Client: Which surface of the target, methenyltetrahydrofolate cyclohydrolase, does this minibinder cover?

Target sequence: MHGILLQHPCGPHIDERAAFGAIAPEKDVDGVTMHSFAAMSFSSPGFVACTPGGIMRLLEAYDVELAGKHAVVVGRSAILGKPAGMLLLAKDATATYCHSRTVDLPAFVREADVVVAAVGRPRLIRGEDIKPGAVVIDAGYNPGNVGDVDFTTARTRARLITPVPGGVGPMTIAVLLAQTVEAAARQLGVEHS

Starting binder: NPIAEMLIYEGRRLIDELFDIGTRDGEISPDSPNMEERLAATMKAFRAKVAEILDVMDELARQ

Predicted structure:
């Protein structure tokens, strides 16, 4: 049973396992039931990586215009940074990937209309580096419930910023569970949406 | 199967509530820990709904 969660299509995602821990802290059958239910989603066709999907749902919910905007994704992991940038590109953003080997990271961040921080470095992105009026998505999850963005300084520049904890985390859970319900609907022969 | 349709509809409504909680204003409100309490309550309802959905799936698989 537990091996399925370690082998699902998103790989051994720390974010998804932490999300399961947050929504099923119980020591009981209900937690096992939720893990089994979620596993059905991981093997379904069309499954979308949950954190990048959650980021896109946040952007949509706040009516963030992406077409023609410069989006900087700090991080290039297969499970988060890369797919996040690809989803932004699919929405007609101009996407730039940055990473630990990027020279002069602040220069790229200063040009961004949208910043997605997904590198796992506490408070790496500082407010002084953020374009005034930018949208800031903190997808980092670090020890002590700290994001990759220095929230205190960044919120004085951003017109929209997601916090840690909160923001991307709950959305990741919601996307996983939504895809699981739709996988169940498919098996039951119920029309989607 | 009307029972399956009803259960999936209710599951989708609970998912909509999860998205609403996560997107309401982009940050935890000054009434914190309101988001955490709402999330816990919605997840409790969702776990109960999952049990019902799984029961129906098991029943239909036996047909």
């Amino acid at each position: 049973m537990h091996g399925i969660l370690l082998q699902h299509p998103c790989g051994p995602h720390i974010d998804e396992r932490a999300a399961f821990g947050a929504i099923a802290p119980e020591k009981d059958v209900d937690g096992v039931t939720m893990h089994s239910f979620a596993a059905m989603s991981f093997s379904s066709p069309g499954f979308v990586a949950c954190t990048p999907g959650g980021i896109m749902r946040l952007l949509e919910a706040y009516d963030v215009e992406l077409a023609g905007k410069h989006a900087v994704v700090v991080g290039r992991s297969a499970i988060l940074g890369k797919p996040a940038g690809m989803l932004l590109l699919a929405k007609d953003a101009t996407a730039t990937y940055c990473h630990s080997r990027t020279v002069d990271l602040p220069a790229f961040v200063r040009e961004a209309d949208v910043v997605v921080a997904a590198v796992g470095r506490p408070r790496l992105i500082r407010g002084e580096d953020i374009k005034p009026g930018a949208v800031v998505i903190d997808a980092g999850y670090n020890p002590g419930n700290v994001g990759d963005v220095d929230f205190t300084t960044a919120r004085t520049r951003a017109r929209l910023i997601t916090p840690v904890p909160g923001g991307v985390g709950p959305m990741t859970i919601a996307v996983l569970l939504a895809q699981t319900v739709e996988a169940a609907a498919r098996q039951l022969g119920v029309e989607h949406s | 199967n009307p029972i399956a349709e009803m259960l999936i509809y209710e599951g989708r409504r609970l998912i909509d509530e999860l998205f609403d909680i996560g997107t309401r204003d982009g940050e935890i409100s000054p009434d914190s820990p309101n988001m955490e309490e709402r999330l816990a309550a919605t997840m409790k309802a969702f776990r109960a709904k999952v049990a019902e959905i799984l029961d129906v799936m098991d029943e239909l698989a036996r047909q």

Consultant: A largely hydrophobic, helical surface centred on target residues M171 to L188. The binder lays two helices, joined by a loop, against it. All structures and outcomes here are computed, so they are plausible predictions that no measurement has confirmed.

Client: The first round puts I8E, I15E and R24K in the binder's first helix. What happens?

Consultant: The predicted effect is strongly negative, with no reliable placement on the target. Binder I8 and I15 originally cover a nonpolar strip around target V181, while R24 only grazes target Y62. Burying two carboxylates is probably costly, though no mutation is isolated.

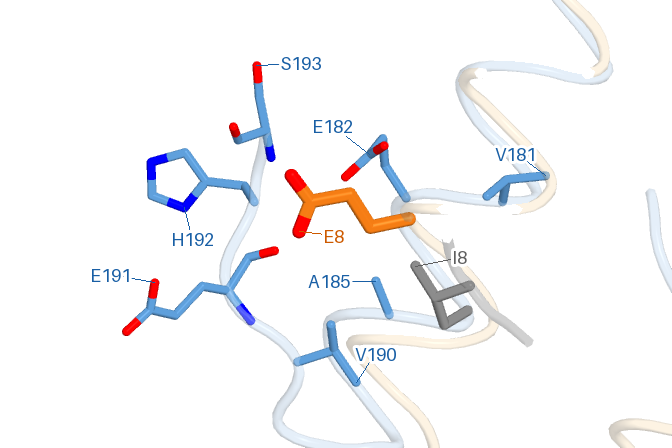
I8E overlaid on the earlier pose near target V181, A185 and V190, with the old side chain gray, the new orange and target residues blue. In every panel, a dashed line is a polar contact in that particular model; the text counts only contacts that most of the models share.

Client: What about R12L, I28T and F46Y?

Consultant: That ranks far lower, and its pose is uncertain. Leucine cannot reproduce binder R12's salt bridge to target E182, and tyrosine adds a hydroxyl where F46 meets target M34, F37, L177 and V181. Either could matter; the binder's loop residue I28 makes little contact beforehand.

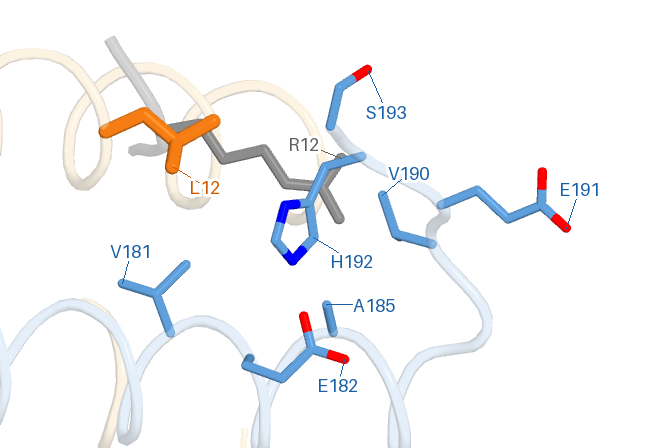
R12L beside target V181, E182 and E191.

Client: And G11L, I15E and A41K?

Consultant: It scores below the start. Binder L11 gains contact with target V181, and position 41 stays off the interface. Of I15's target partners, L177, A178 and V181, glutamate keeps only A178, suggesting that lost hydrophobic packing outweighs the gain.

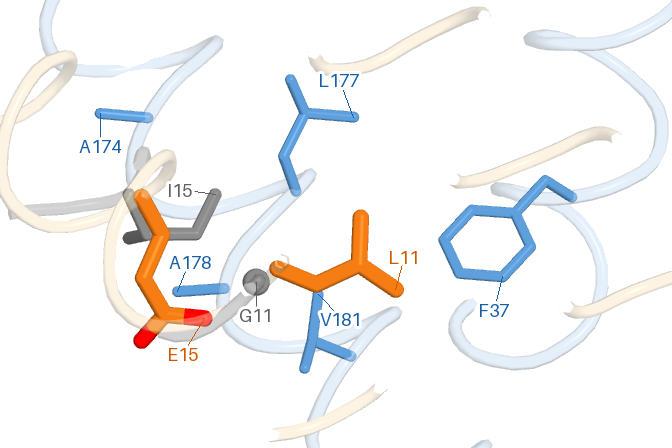
I15E and G11L near target L177, A178 and V181.

Client: How does F19I fare alone?

Consultant: It ranks much lower. The binder's phenylalanine spans target R57, M171, A174, V175 and A178, whereas isoleucine reaches only M171. Hydrophobicity alone seems insufficient without the ring's breadth.

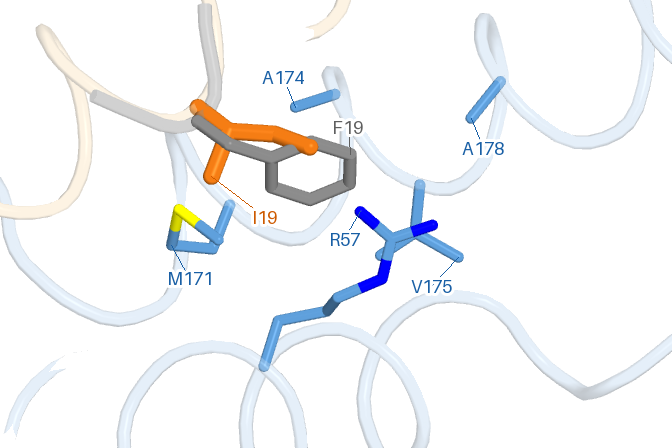
F19I among target R57, M171, A174, V175 and A178.

Client: Next are I15F, R24Y and M43F.

Consultant: Together they score far below the start, without a dependable pose. Binder I15 and M43 both originally touch target L177, while R24 is peripheral. A ring may crowd position 15, but the three effects cannot be separated here.

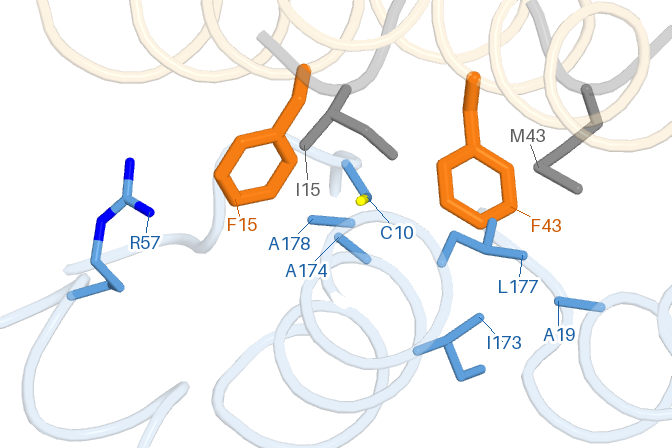
I15F and M43F with target I173, A174, L177 and A178.

Client: What do F19L, R24V and R47M do?

Consultant: Their predicted effect is sharply negative, and the docking is unresolved. The binder gives up F19's ring and the arginine at 47, which hydrogen-bonds to target I23's backbone. Both losses plausibly contribute.

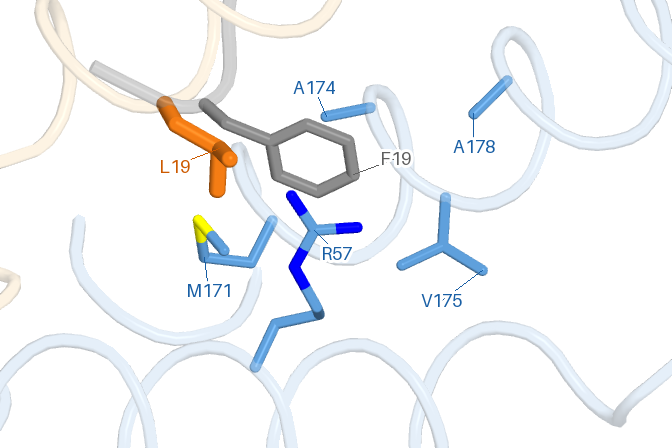
F19L overlaid on the earlier pose near target M171, A174 and V175.

Client: Suppose R12L, I15E and F19I come together?

Consultant: The variant ranks far lower, with no trustworthy pose. Three successive turns of the binder's first helix change, so a salt bridge and two hydrophobic anchors are probably compromised at once.

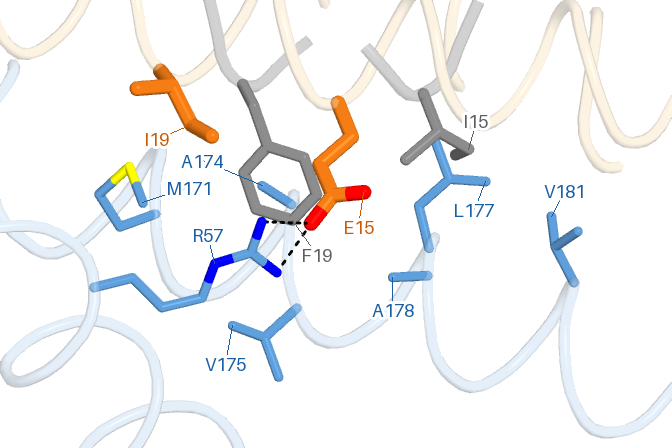
F19I and I15E facing target M171, L177, A178 and V181.

Client: And R12W by itself?

Consultant: It scores well below the start, which remains the current lead. Tryptophan lies against target A178, V181 and E182, but forfeits arginine's salt bridge to E182 and hydrogen bond to the E191 backbone. The bulky indole may fit too poorly to repay those losses.

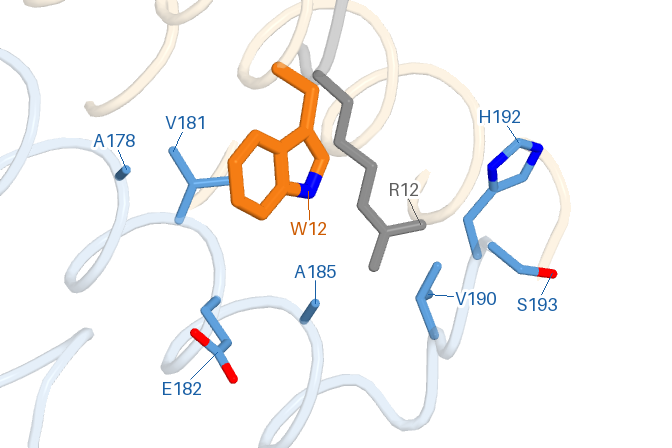
R12W against target A178, V181 and E182.

Client: What about M43F alone, in the second helix?

Consultant: It ranks far higher and becomes the current lead. Methionine touches target I23 and L177, yet phenylalanine has no steady target partner. Instead the binder shifts: its I28 forms a backbone-to-backbone hydrogen bond with target I161, its P30 meets target R155, and its F46 leaves target L177 and V181. The benefit may come from this reseating, although the contacts don't explain why it happens.

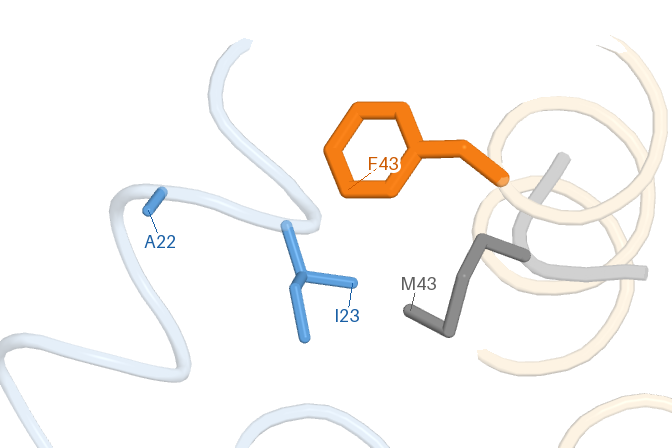
M43F near target A22 and I23, with the old binder overlaid on the new pose.

Client: With M43F carried forward, what does F46D do?

Consultant: The predicted effect is heavily negative, and no clear pose emerges. In the current lead, binder F46 rests on target P170 and I173. A short, charged aspartate probably suits that nonpolar patch badly.

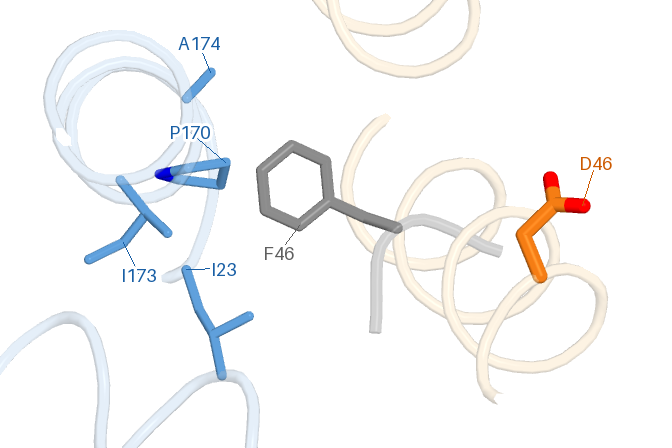
F46D overlaid on the earlier pose near target P170 and I173.

Client: How about T23S, G26A and F46H?

Consultant: They score far below the current lead. Binder S23 keeps the backbone hydrogen bond to target Y62 but loses threonine's packing against target A61 and M171. Binder A26 trades glycine's bond to Y62 for packing, H46 makes no steady contact, and the pairing with target I161 disappears. Disturbed loop geometry is one possible cause.

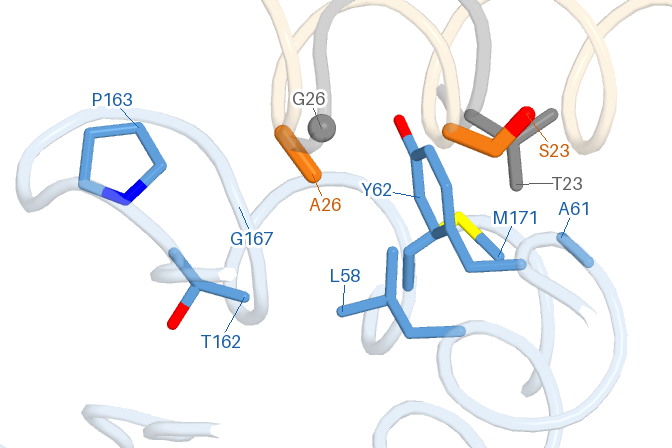
T23S and G26A near target L58, A61, Y62 and M171.

Client: What follows from I15Y, R47A and L54I?

Consultant: The design ranks much lower, and its pose moves. Binder position 15 loses target L177 and V181, position 47 loses target I23 and P25, and position 54 switches from target F20 to F37. Binder F19 also slips off target A174 and V175, so the first helix seems less well seated.

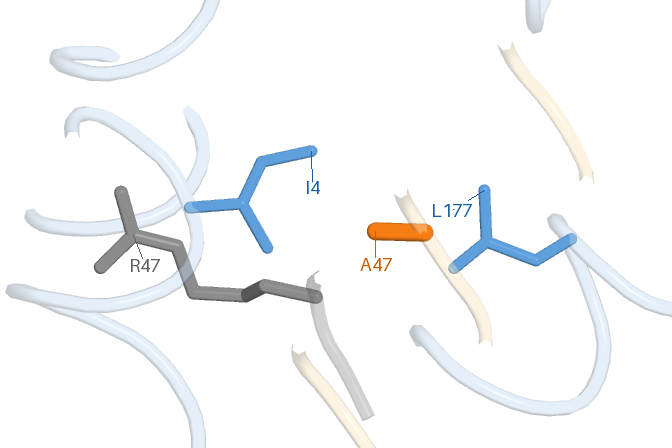
R47A near target I4 and L177, with the old binder overlaid on the new pose.

Client: And G22I, T23I and E27S, where the first helix meets the loop?

Consultant: The predicted effect is strongly negative. Binder I22 gains target P170, and I23 and S27 lie against target Y62. However, the pose shifts and the backbone bond to target I161 breaks. Added bulk may lever the loop out of place.

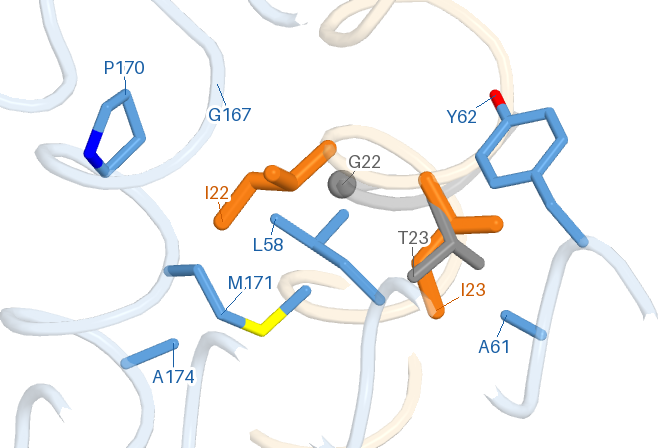
T23I and G22I beside target A61, Y62, P170 and M171.

Client: What about R12F, E27M and F46H?

Consultant: This ranks higher, so all three join the current lead. Binder M27 retains glutamate's backbone bond to target Y62 and enters a mostly hydrophobic pocket of target L58, L59, Y62, I137, L160 and T162. Binder F12 exchanges arginine's polar bonds for packing against target V181, E182, A185 and H192. Binder H46 keeps target P170 and I173, adding a hydrogen bond to P170's backbone. Filling the pocket with flexible methionine plausibly helps, but no single mutation can take the credit.

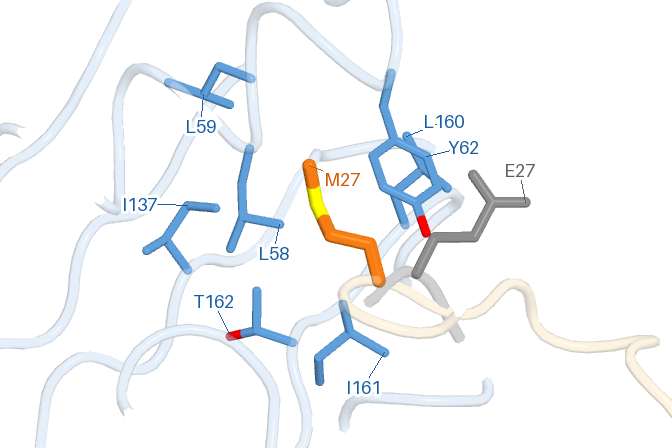
E27M among target L58, L59, Y62, I137, L160 and T162.

Client: And G11L, S32D and L39M?

Consultant: The predicted effect is about neutral, so the current lead stays. Binder L11 makes fuller contact with target V181, D32 loses serine's backbone bond to target R155, and M39 touches target P163 as leucine does. Small gains and losses may cancel.

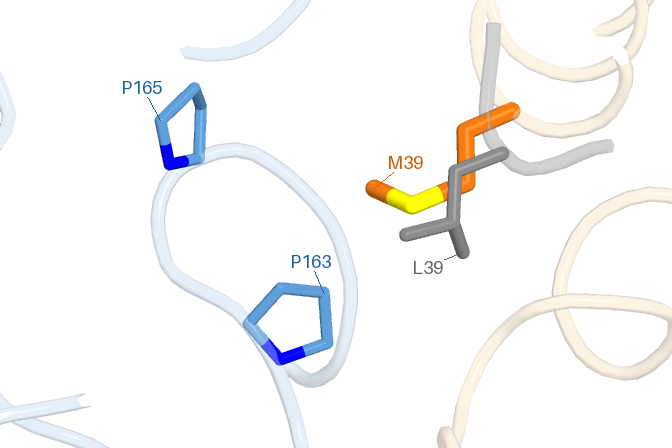
L39M beside target P163 and P165.

Client: Which design is best overall?

Consultant: The one carrying R12F, E27M, M43F and F46H. It scores far above the start, with a confidently predicted interface.

Final binder: NPIAEMLIYEGFRLIDELFDIGTRDGMISPDSPNMEERLAATFKAHRAKVAEILDVMDELARQ

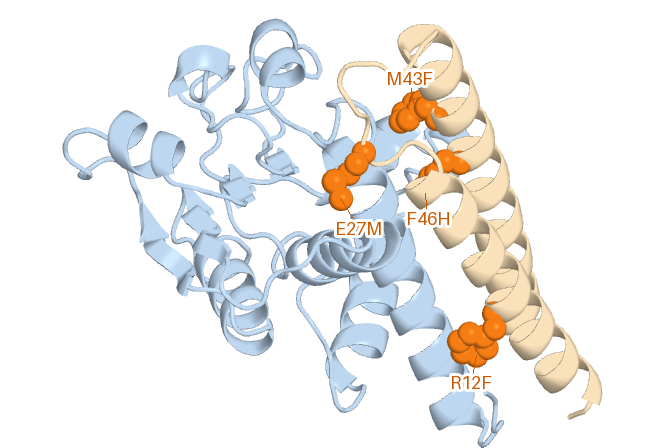
The final complex, with the target pale blue, the binder pale orange and side chains changed from the start as orange spheres.

Client: So what does this target want from a binder?

Consultant: The predictions favor a hydrophobic face on the binder's first helix: aliphatic I8 and I15 and a broad ring at 19, along target M171 to L188. Phenylalanine fits binder position 12 in the final combination, so its salt bridge appears replaceable.

Around the binder's loop, they favor T23 and G26 beside target Y62, methionine at 27 in the neighbouring pocket, and I28's backbone paired with target I161. On the second helix, they favor phenylalanine at 43, apparently indirectly, and histidine or phenylalanine at 46 against target P170 and I173.

The clearest things to avoid are F19I, R12W and F46D, each unfavorable alone. Combined mutations also argue, less firmly, against charge at binder positions 8 and 15, rings at 15, and extra bulk at 22, 23 or 26.